Target, an FHA domain-containing protein from Comamonas: MAKDILVKDKKRLSLHTWSVEEGFSTIGRDPGSRFMLDHPSVSRSHGAFFLRERAGVLTIEDHGSTNGTLVNGVPVKRKILFAGDVVQIGDFQLYILQGSAAQGQPGPALGSGRA

Starting design, a 94-residue minibinder: SPREFAEMIEEAMEIVRENGPQQTMDDFFRFIDHLARRTVAADPRNRGLAERFRREARRRVAKARSPREAKRILVRELRRFLARKRALDALRGE

This is the structural model for those sequences.
Amino acid sequence: MAKDILVKDKKRLSLHTWSVEEGFSTIGRDPGSRFMLDHPSVSRSHGAFFLRERAGVLTIEDHGSTNGTLVNGVPVKRKILFAGDVVQIGDFQLYILQGSAAQGQPGPALGSGRA
Amino acid sequence: SPREFAEMIEEAMEIVRENGPQQTMDDFFRFIDHLARRTVAADPRNRGLAERFRREARRRVAKARSPREAKRILVRELRRFLARKRALDALRGE
Repeated sequence: MAKDILVKDKKRLSLHTWSVEEGFSTIGRDPGSRFMLDHPSVSRSHGAFFLRERAGVLTIEDHGSTNGTLVNGVPVKRKILFAGDVVQIGDFQLYILQGSAAQGQPGPALGSGRA
Repeated sequence: SPREFAEMIEEAMEIVRENGPQQTMDDFFRFIDHLARRTVAADPRNRGLAERFRREARRRVAKARSPREAKRILVRELRRFLARKRALDALRGE
């Protein structure tokens, strides 16, 4: 079961939704990143999500980025994320959304559209 | 497997402890709430089990004298919760 994340670029006012899948998913400016953030404020290999779906555990890791990775305003090396957390990577804010598909039905709309 | 699930949780709780004692305690409570909500969302028939876990785990973790003790208590409560859930699944033929 994927974990939905609302991605907001404050300076460009754009929105997307990412779906994080089991295992590691890289984040960075590098085009090879699973989740590419194409902005100078983001390191080429900035960090990664790590999802253990069966345990329901989502982790963010910083991989020695230039500008760091903040969770709710606090710099972290790695941290478990919960619904309502906000991760900042450069000029981007990543809003961790509540999962909603427990009964096989889509949950309430939480900005799941991609704009 | 239940063994792999328990190992995943213990690894996660060590990550929680990396961010200082106050953040650690807050994240333990958030994890308890998260697991309870996830349990109900996956199967509403487990609401009683999830509510019991949330109530008891939060109460016992709140009495911990240190983040290390809080982790130990939380892991114990998680193992009890998983055992009860497995028993319920078996009674339901699942």

The site is a patch of target strands and loops spanning R52 to T59 and R78 to D85. Its hydrophobic part, V57, I80 and F82, is accompanied by the basic R52, R54, R78 and K79. The binder covers it with helices 1 and 2 and the loop between them. Every structure here, and every gain, loss or neutral effect, is a computational estimate rather than a measurement.

Each round modifies the reference, the best binder so far, and substitutions carry forward only where stated.

## Round 1: F5->Y and V16->F

Predicted affinity after F5->Y and V16->F is greatly reduced. In helix 1, F5 rests against target R54 and A55, whereas tyrosine finds no lasting partner. Position 16 still meets target I80, but the binder moves and its A12 leaves target V57. Added bulk may be responsible, at either position.

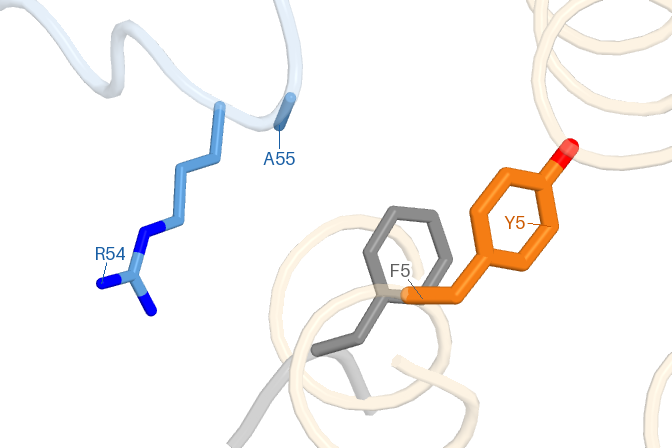
F5->Y beside target R54 and A55, with the old side chain gray, the new one orange and target residues blue. Dashes in these pictures mark polar contacts in a single prediction; the discussion ignores those that don't recur across predictions.

## Round 2: R37->H

R37->H is predicted to be roughly neutral for binding. This helix 2 arginine has no persistent target contact, and histidine only grazes target Q98, so little seems to be at stake.

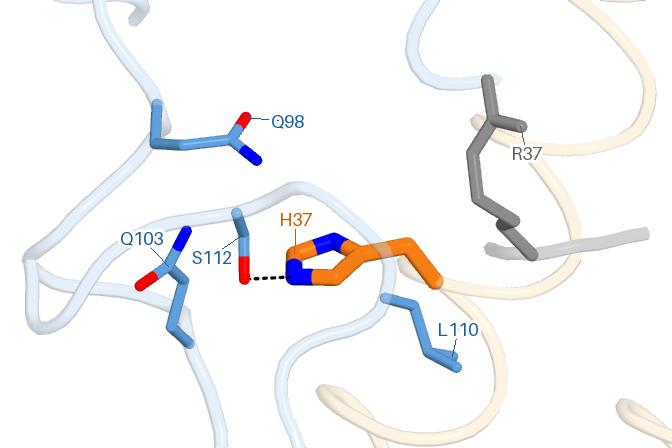
R37->H with target Q98, Q103, L110 and S112.

## Round 3: H34->T

H34->T sharply weakens predicted binding. From helix 2, histidine hydrogen-bonds to the backbone of target G56 and leans on target F82. Threonine only brushes them, and the binder repositions. The short, branched side chain probably lacks the reach to do both jobs.

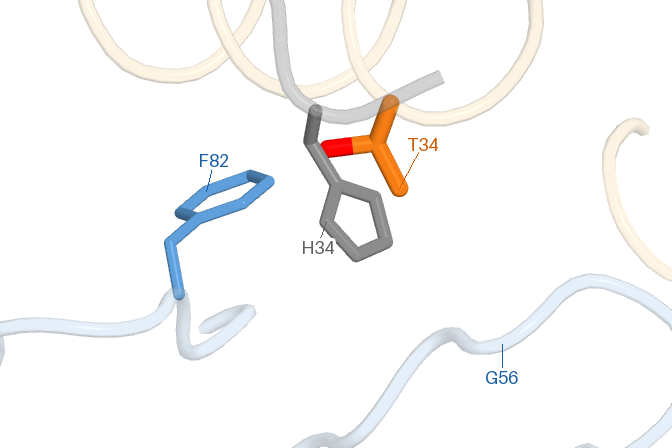
H34->T with target G56 and F82.

## Round 4: F31->D

Expected affinity falls steeply after F31->D. The helix 2 phenylalanine lies against target F82, and with aspartate the binder cannot be placed reliably. Burying a charge against a hydrophobic surface is a plausible cause.

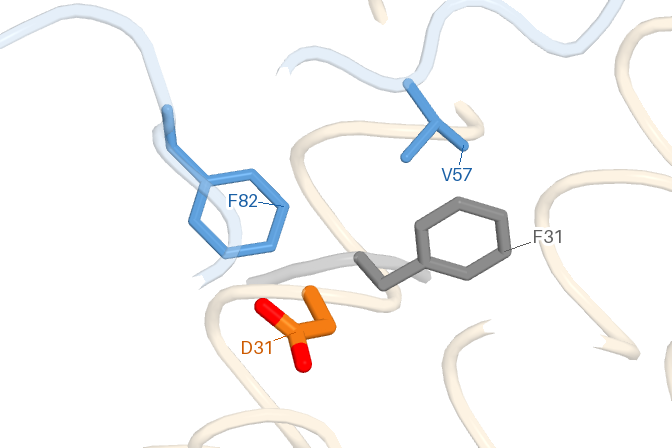
F31->D overlaid on the reference pose, with target V57 and F82.

## Round 5: I15->D and R38->M

I15->D with R38->M is predicted to be highly detrimental. In helix 1, I15 touches target T59, R78, K79 and I80; aspartate instead meets target V57 and pairs with target R52 as the binder moves. In helix 2, methionine contacts target A55 but cannot replace R38's hydrogen bonds to the target backbone at E53 and R54. Either loss could outweigh the new salt bridge.

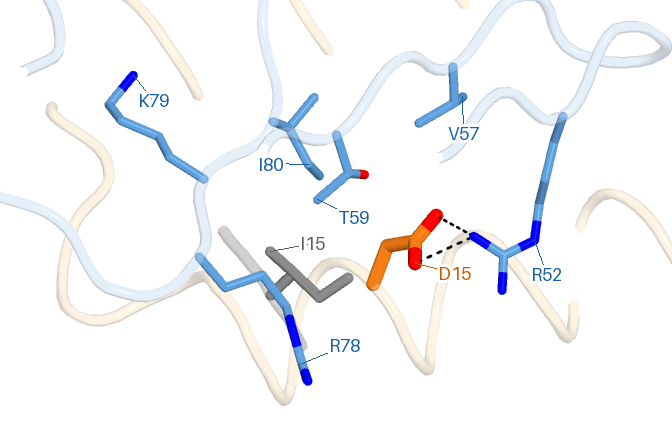
I15->D with target R52, V57, T59, R78, K79 and I80.

## Round 6: P67->S

P67->S strengthens predicted binding, and this design becomes the reference. Neither residue at this helix 4 position has a stable target contact, yet the binder settles differently. Its E7 gains a salt bridge to target R54 and its E11 a hydrogen bond to that residue's backbone, while its F5 disengages. Partly similar rearrangements accompany the losses in rounds 3 and 5, so the contacts do not fully explain the gain.

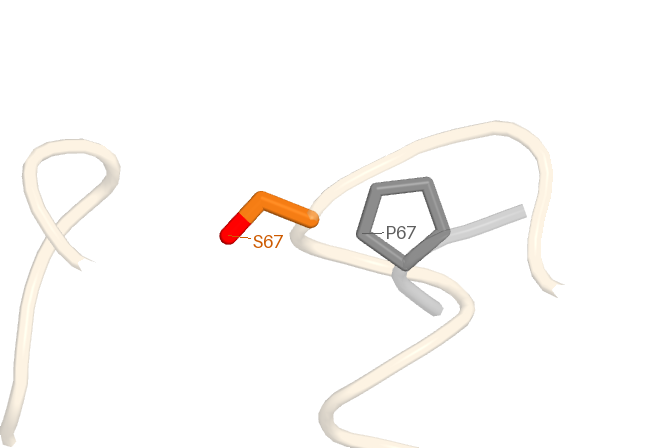
P67->S, with no target residue close enough to show.

## Round 7: E7->A and H34->F

Computed affinity is reduced after E7->A and H34->F. Alanine in helix 1 still touches target R54 but gives up the salt bridge. Phenylalanine lies against target G56 and F82, but its ring cannot make histidine's hydrogen bonds to the target backbone at A55 and G56. Either polar loss may matter.

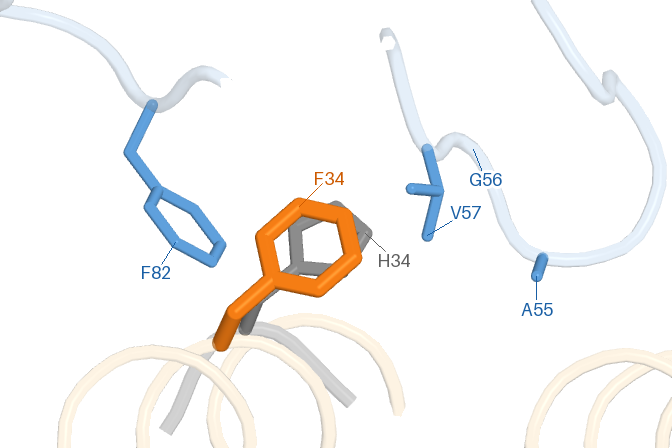
H34->F with target A55, G56, V57 and F82.

## Round 8: E11->Y and Q22->N

E11->Y with Q22->N is expected to harm binding severely. In the reference, binder E11 hydrogen-bonds to the target backbone at R54 and A55, and Q22, in the binder loop, does likewise at K77 and R78. A bulky ring or a shorter amide might spoil these fits, but the variant has no dependable bound structure to check.

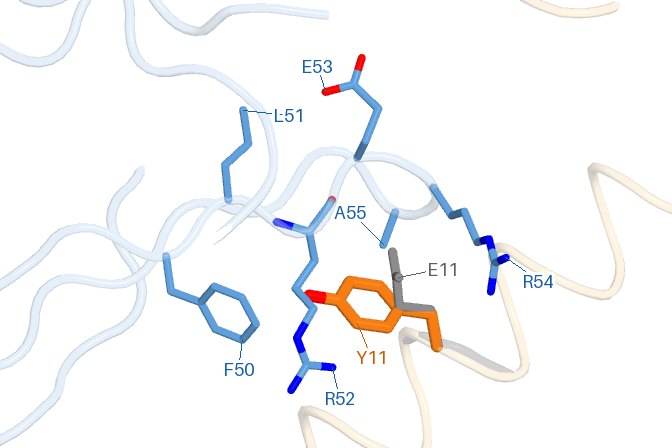
E11->Y overlaid on the reference pose, with target F50 through A55.

## Round 9: E14->Y and H34->N

E14->Y and H34->N greatly weaken modelled binding. E14, in helix 1, only skims target R52, and tyrosine holds no contact. Asparagine loses histidine's bonds to the target backbone, and binder E11 loses its own as well. Together with round 3, this suggests that polarity alone is insufficient at position 34, although the tyrosine may contribute.

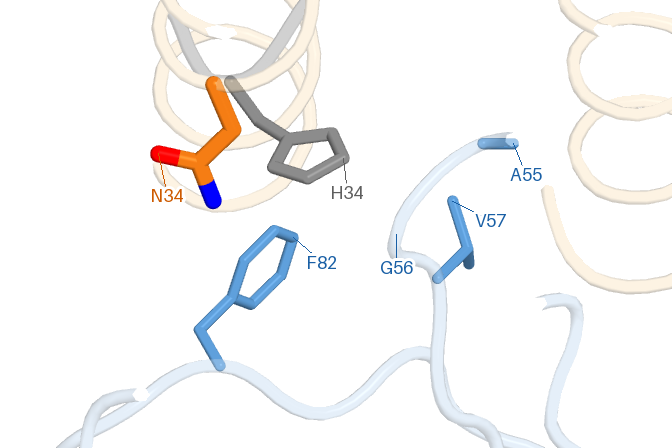
H34->N with target A55, G56, V57 and F82.

## Round 10: E11->G and R30->L

Predicted affinity is far lower after E11->G and R30->L. Glycine removes a side chain that grips the target loop, and it tends to destabilize helices. Leucine, in helix 2, cannot reproduce R30's salt bridge to target D85 or its hydrogen bond to the backbone of target A83. The variant's placement is uncertain, so both explanations are tentative.

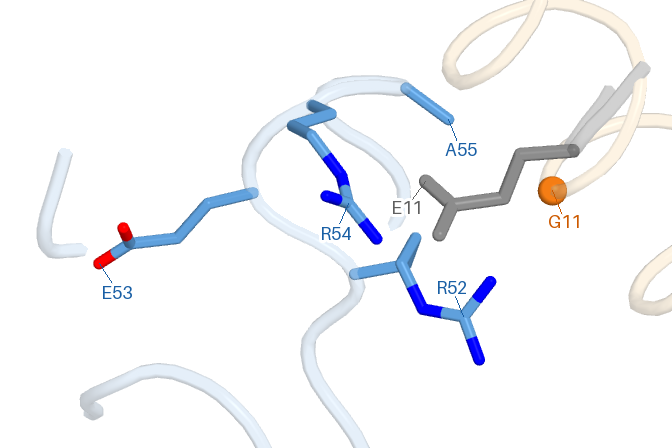
E11->G with target R52, E53, R54 and A55.

## Round 11: D27->L

D27->L is predicted to be detrimental to binding. Helix 2 trades a salt bridge with target K79 for hydrophobic contact with target I80 and F82, while binder I15 loses target I80. The charge pair appears to be worth more than the added nonpolar surface.

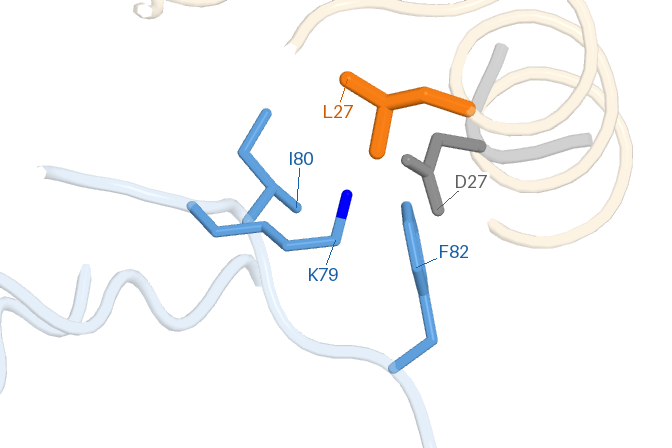
D27->L with target K79, I80 and F82.

## Round 12: R30->F and F31->Y

R30->F and F31->Y weaken computed binding by a wide margin. Phenylalanine cannot supply R30's polar links to target A83 and D85, and tyrosine brings a hydroxyl to where F31 nestles among target V57, I80 and F82. Either could be costly, but no trustworthy complex emerges to tell us which.

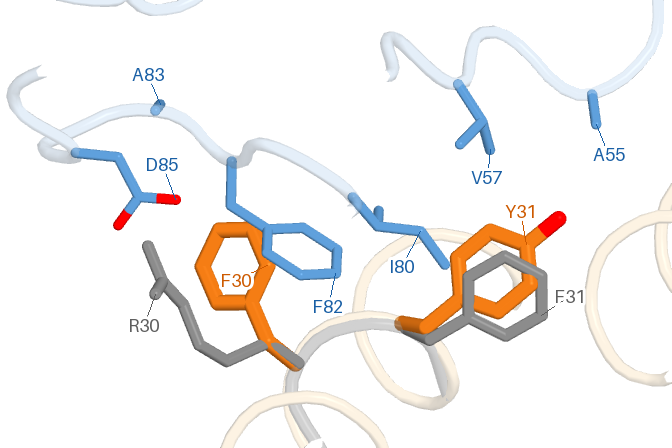
R30->F and F31->Y overlaid on the reference pose, with target V57, I80, F82, A83 and D85.

## Round 13: Q22->I and F31->L

Predicted affinity improves after Q22->I and F31->L, and both join P67->S in the reference. Isoleucine gives up glutamine's hydrogen bonds and sits against target I80. Leucine stays hydrophobic but only lightly touches target V57, I80 and F82.

Meanwhile, the backbone of binder N19 gains a hydrogen bond to target R78, and binder P21 pairs backbone to backbone with target I80. A better-seated loop may explain the gain, but neither substitution is tested alone.

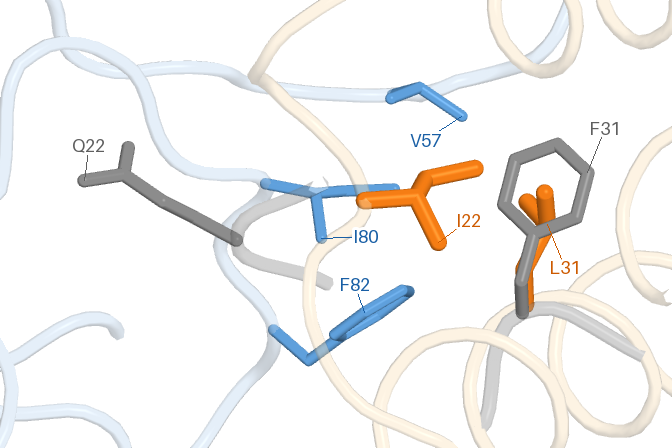
Q22->I and F31->L with target V57, I80 and F82, the old binder overlaid on the new pose.

## Round 14: Q23->W

Q23->W is expected to impair binding. This binder loop glutamine hydrogen-bonds to the backbone of target R78 and touches target K79. Tryptophan instead lies on target I80, which loses its bond to binder P21 and its contact with binder I22. The large ring seems to displace its neighbors.

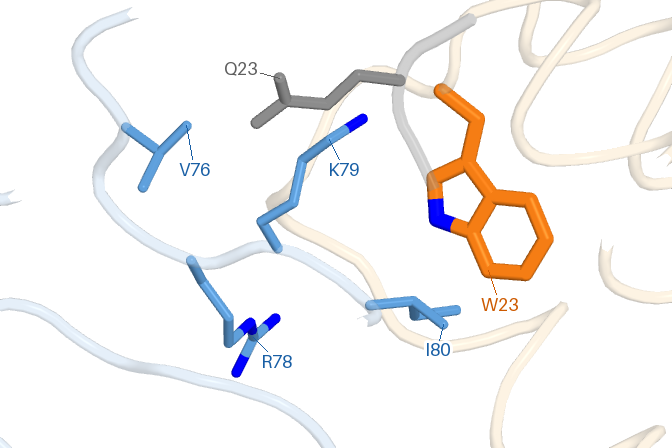
Q23->W with target V76, R78, K79 and I80.

## Round 15: N19->D

N19->D leaves predicted binding essentially unchanged. Both versions of this loop residue bond to target R78 through their own backbone, which probably explains why the added charge matters little.

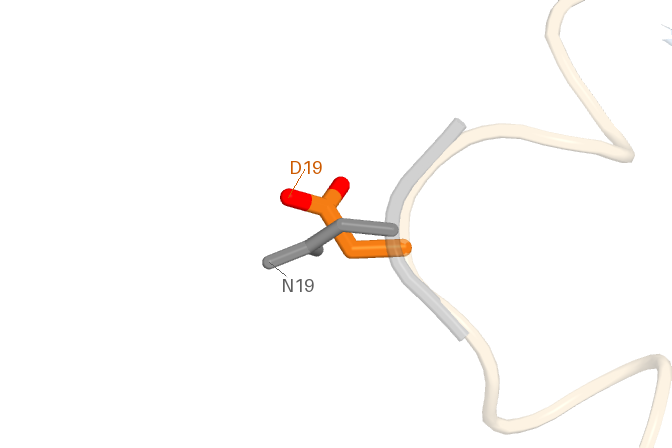
N19->D, with no target residue drawn.

## Round 16: V75->I and R80->E

Modelled affinity is about the same after V75->I and R80->E. Both positions are in binder helix 4, and neither engages the target consistently before or after.

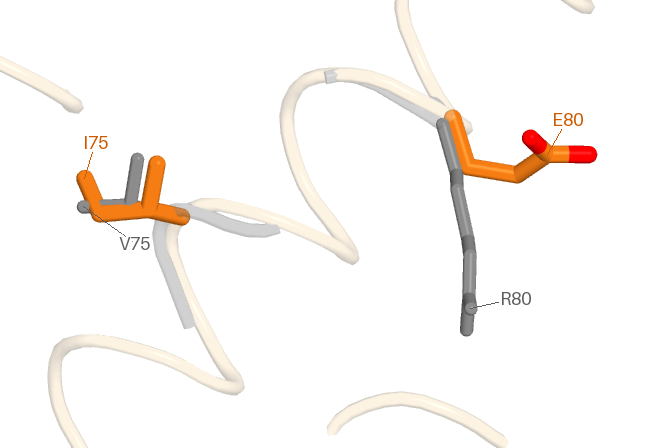
V75->I and R80->E, with no target residue near enough to draw.

## Round 17: L91->A

L91->A is predicted to be close to neutral. Neither side chain at this helix 4 position maintains a target contact, so shortening it presumably costs the interface little.

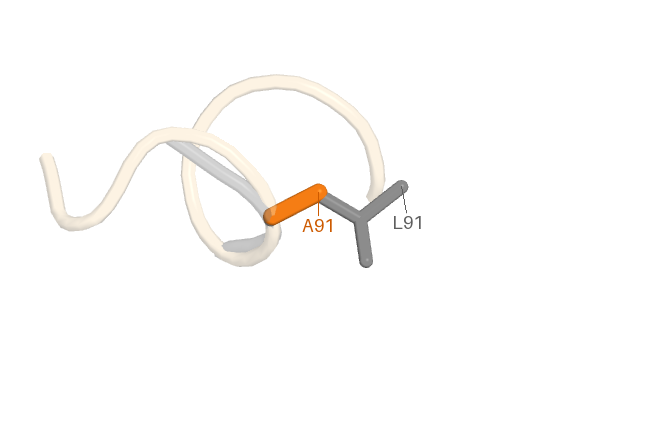
L91->A, with no target residue within drawing range.

## What the target wants

The best design comes from round 13. It carries Q22->I, F31->L and P67->S, has a confidently modelled interface, and is predicted to bind better than the start.

Final design: SPREFAEMIEEAMEIVRENGPIQTMDDFFRLIDHLARRTVAADPRNRGLAERFRREARRRVAKARSSREAKRILVRELRRFLARKRALDALRGE

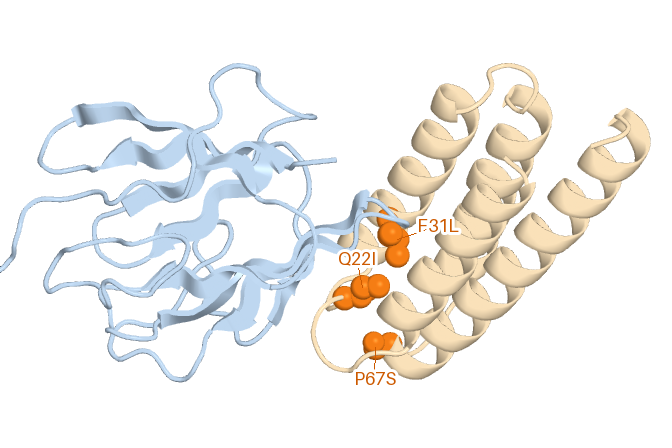
The final complex, with the target pale blue, the binder pale orange and the side chains of I22, L31 and S67 as orange spheres.

The predictions favor a binder that hydrogen-bonds to the backbone of the target's E53 to G56 loop, here through E11, H34 and R38. The evidence is clearest for histidine at 34. They also favor complementary charges: binder E7 with target R54, binder E18 with target R52 and R78, binder D27 with target K79, and binder R30 with target D85.

Near target V57, I80 and F82, the preferred design has aliphatic side chains at 15, 22 and 31, while its N19, P21 and Q23 fasten the loop along target R78 to I80.

The predictions argue against aspartate at binder position 31, and possibly at 15, against a bulky ring at 23, and against a hydrophobic replacement for the salt bridge at 27. Paired substitutions suggest similar caution about removing the polar groups at 7, 11, 30 and 38.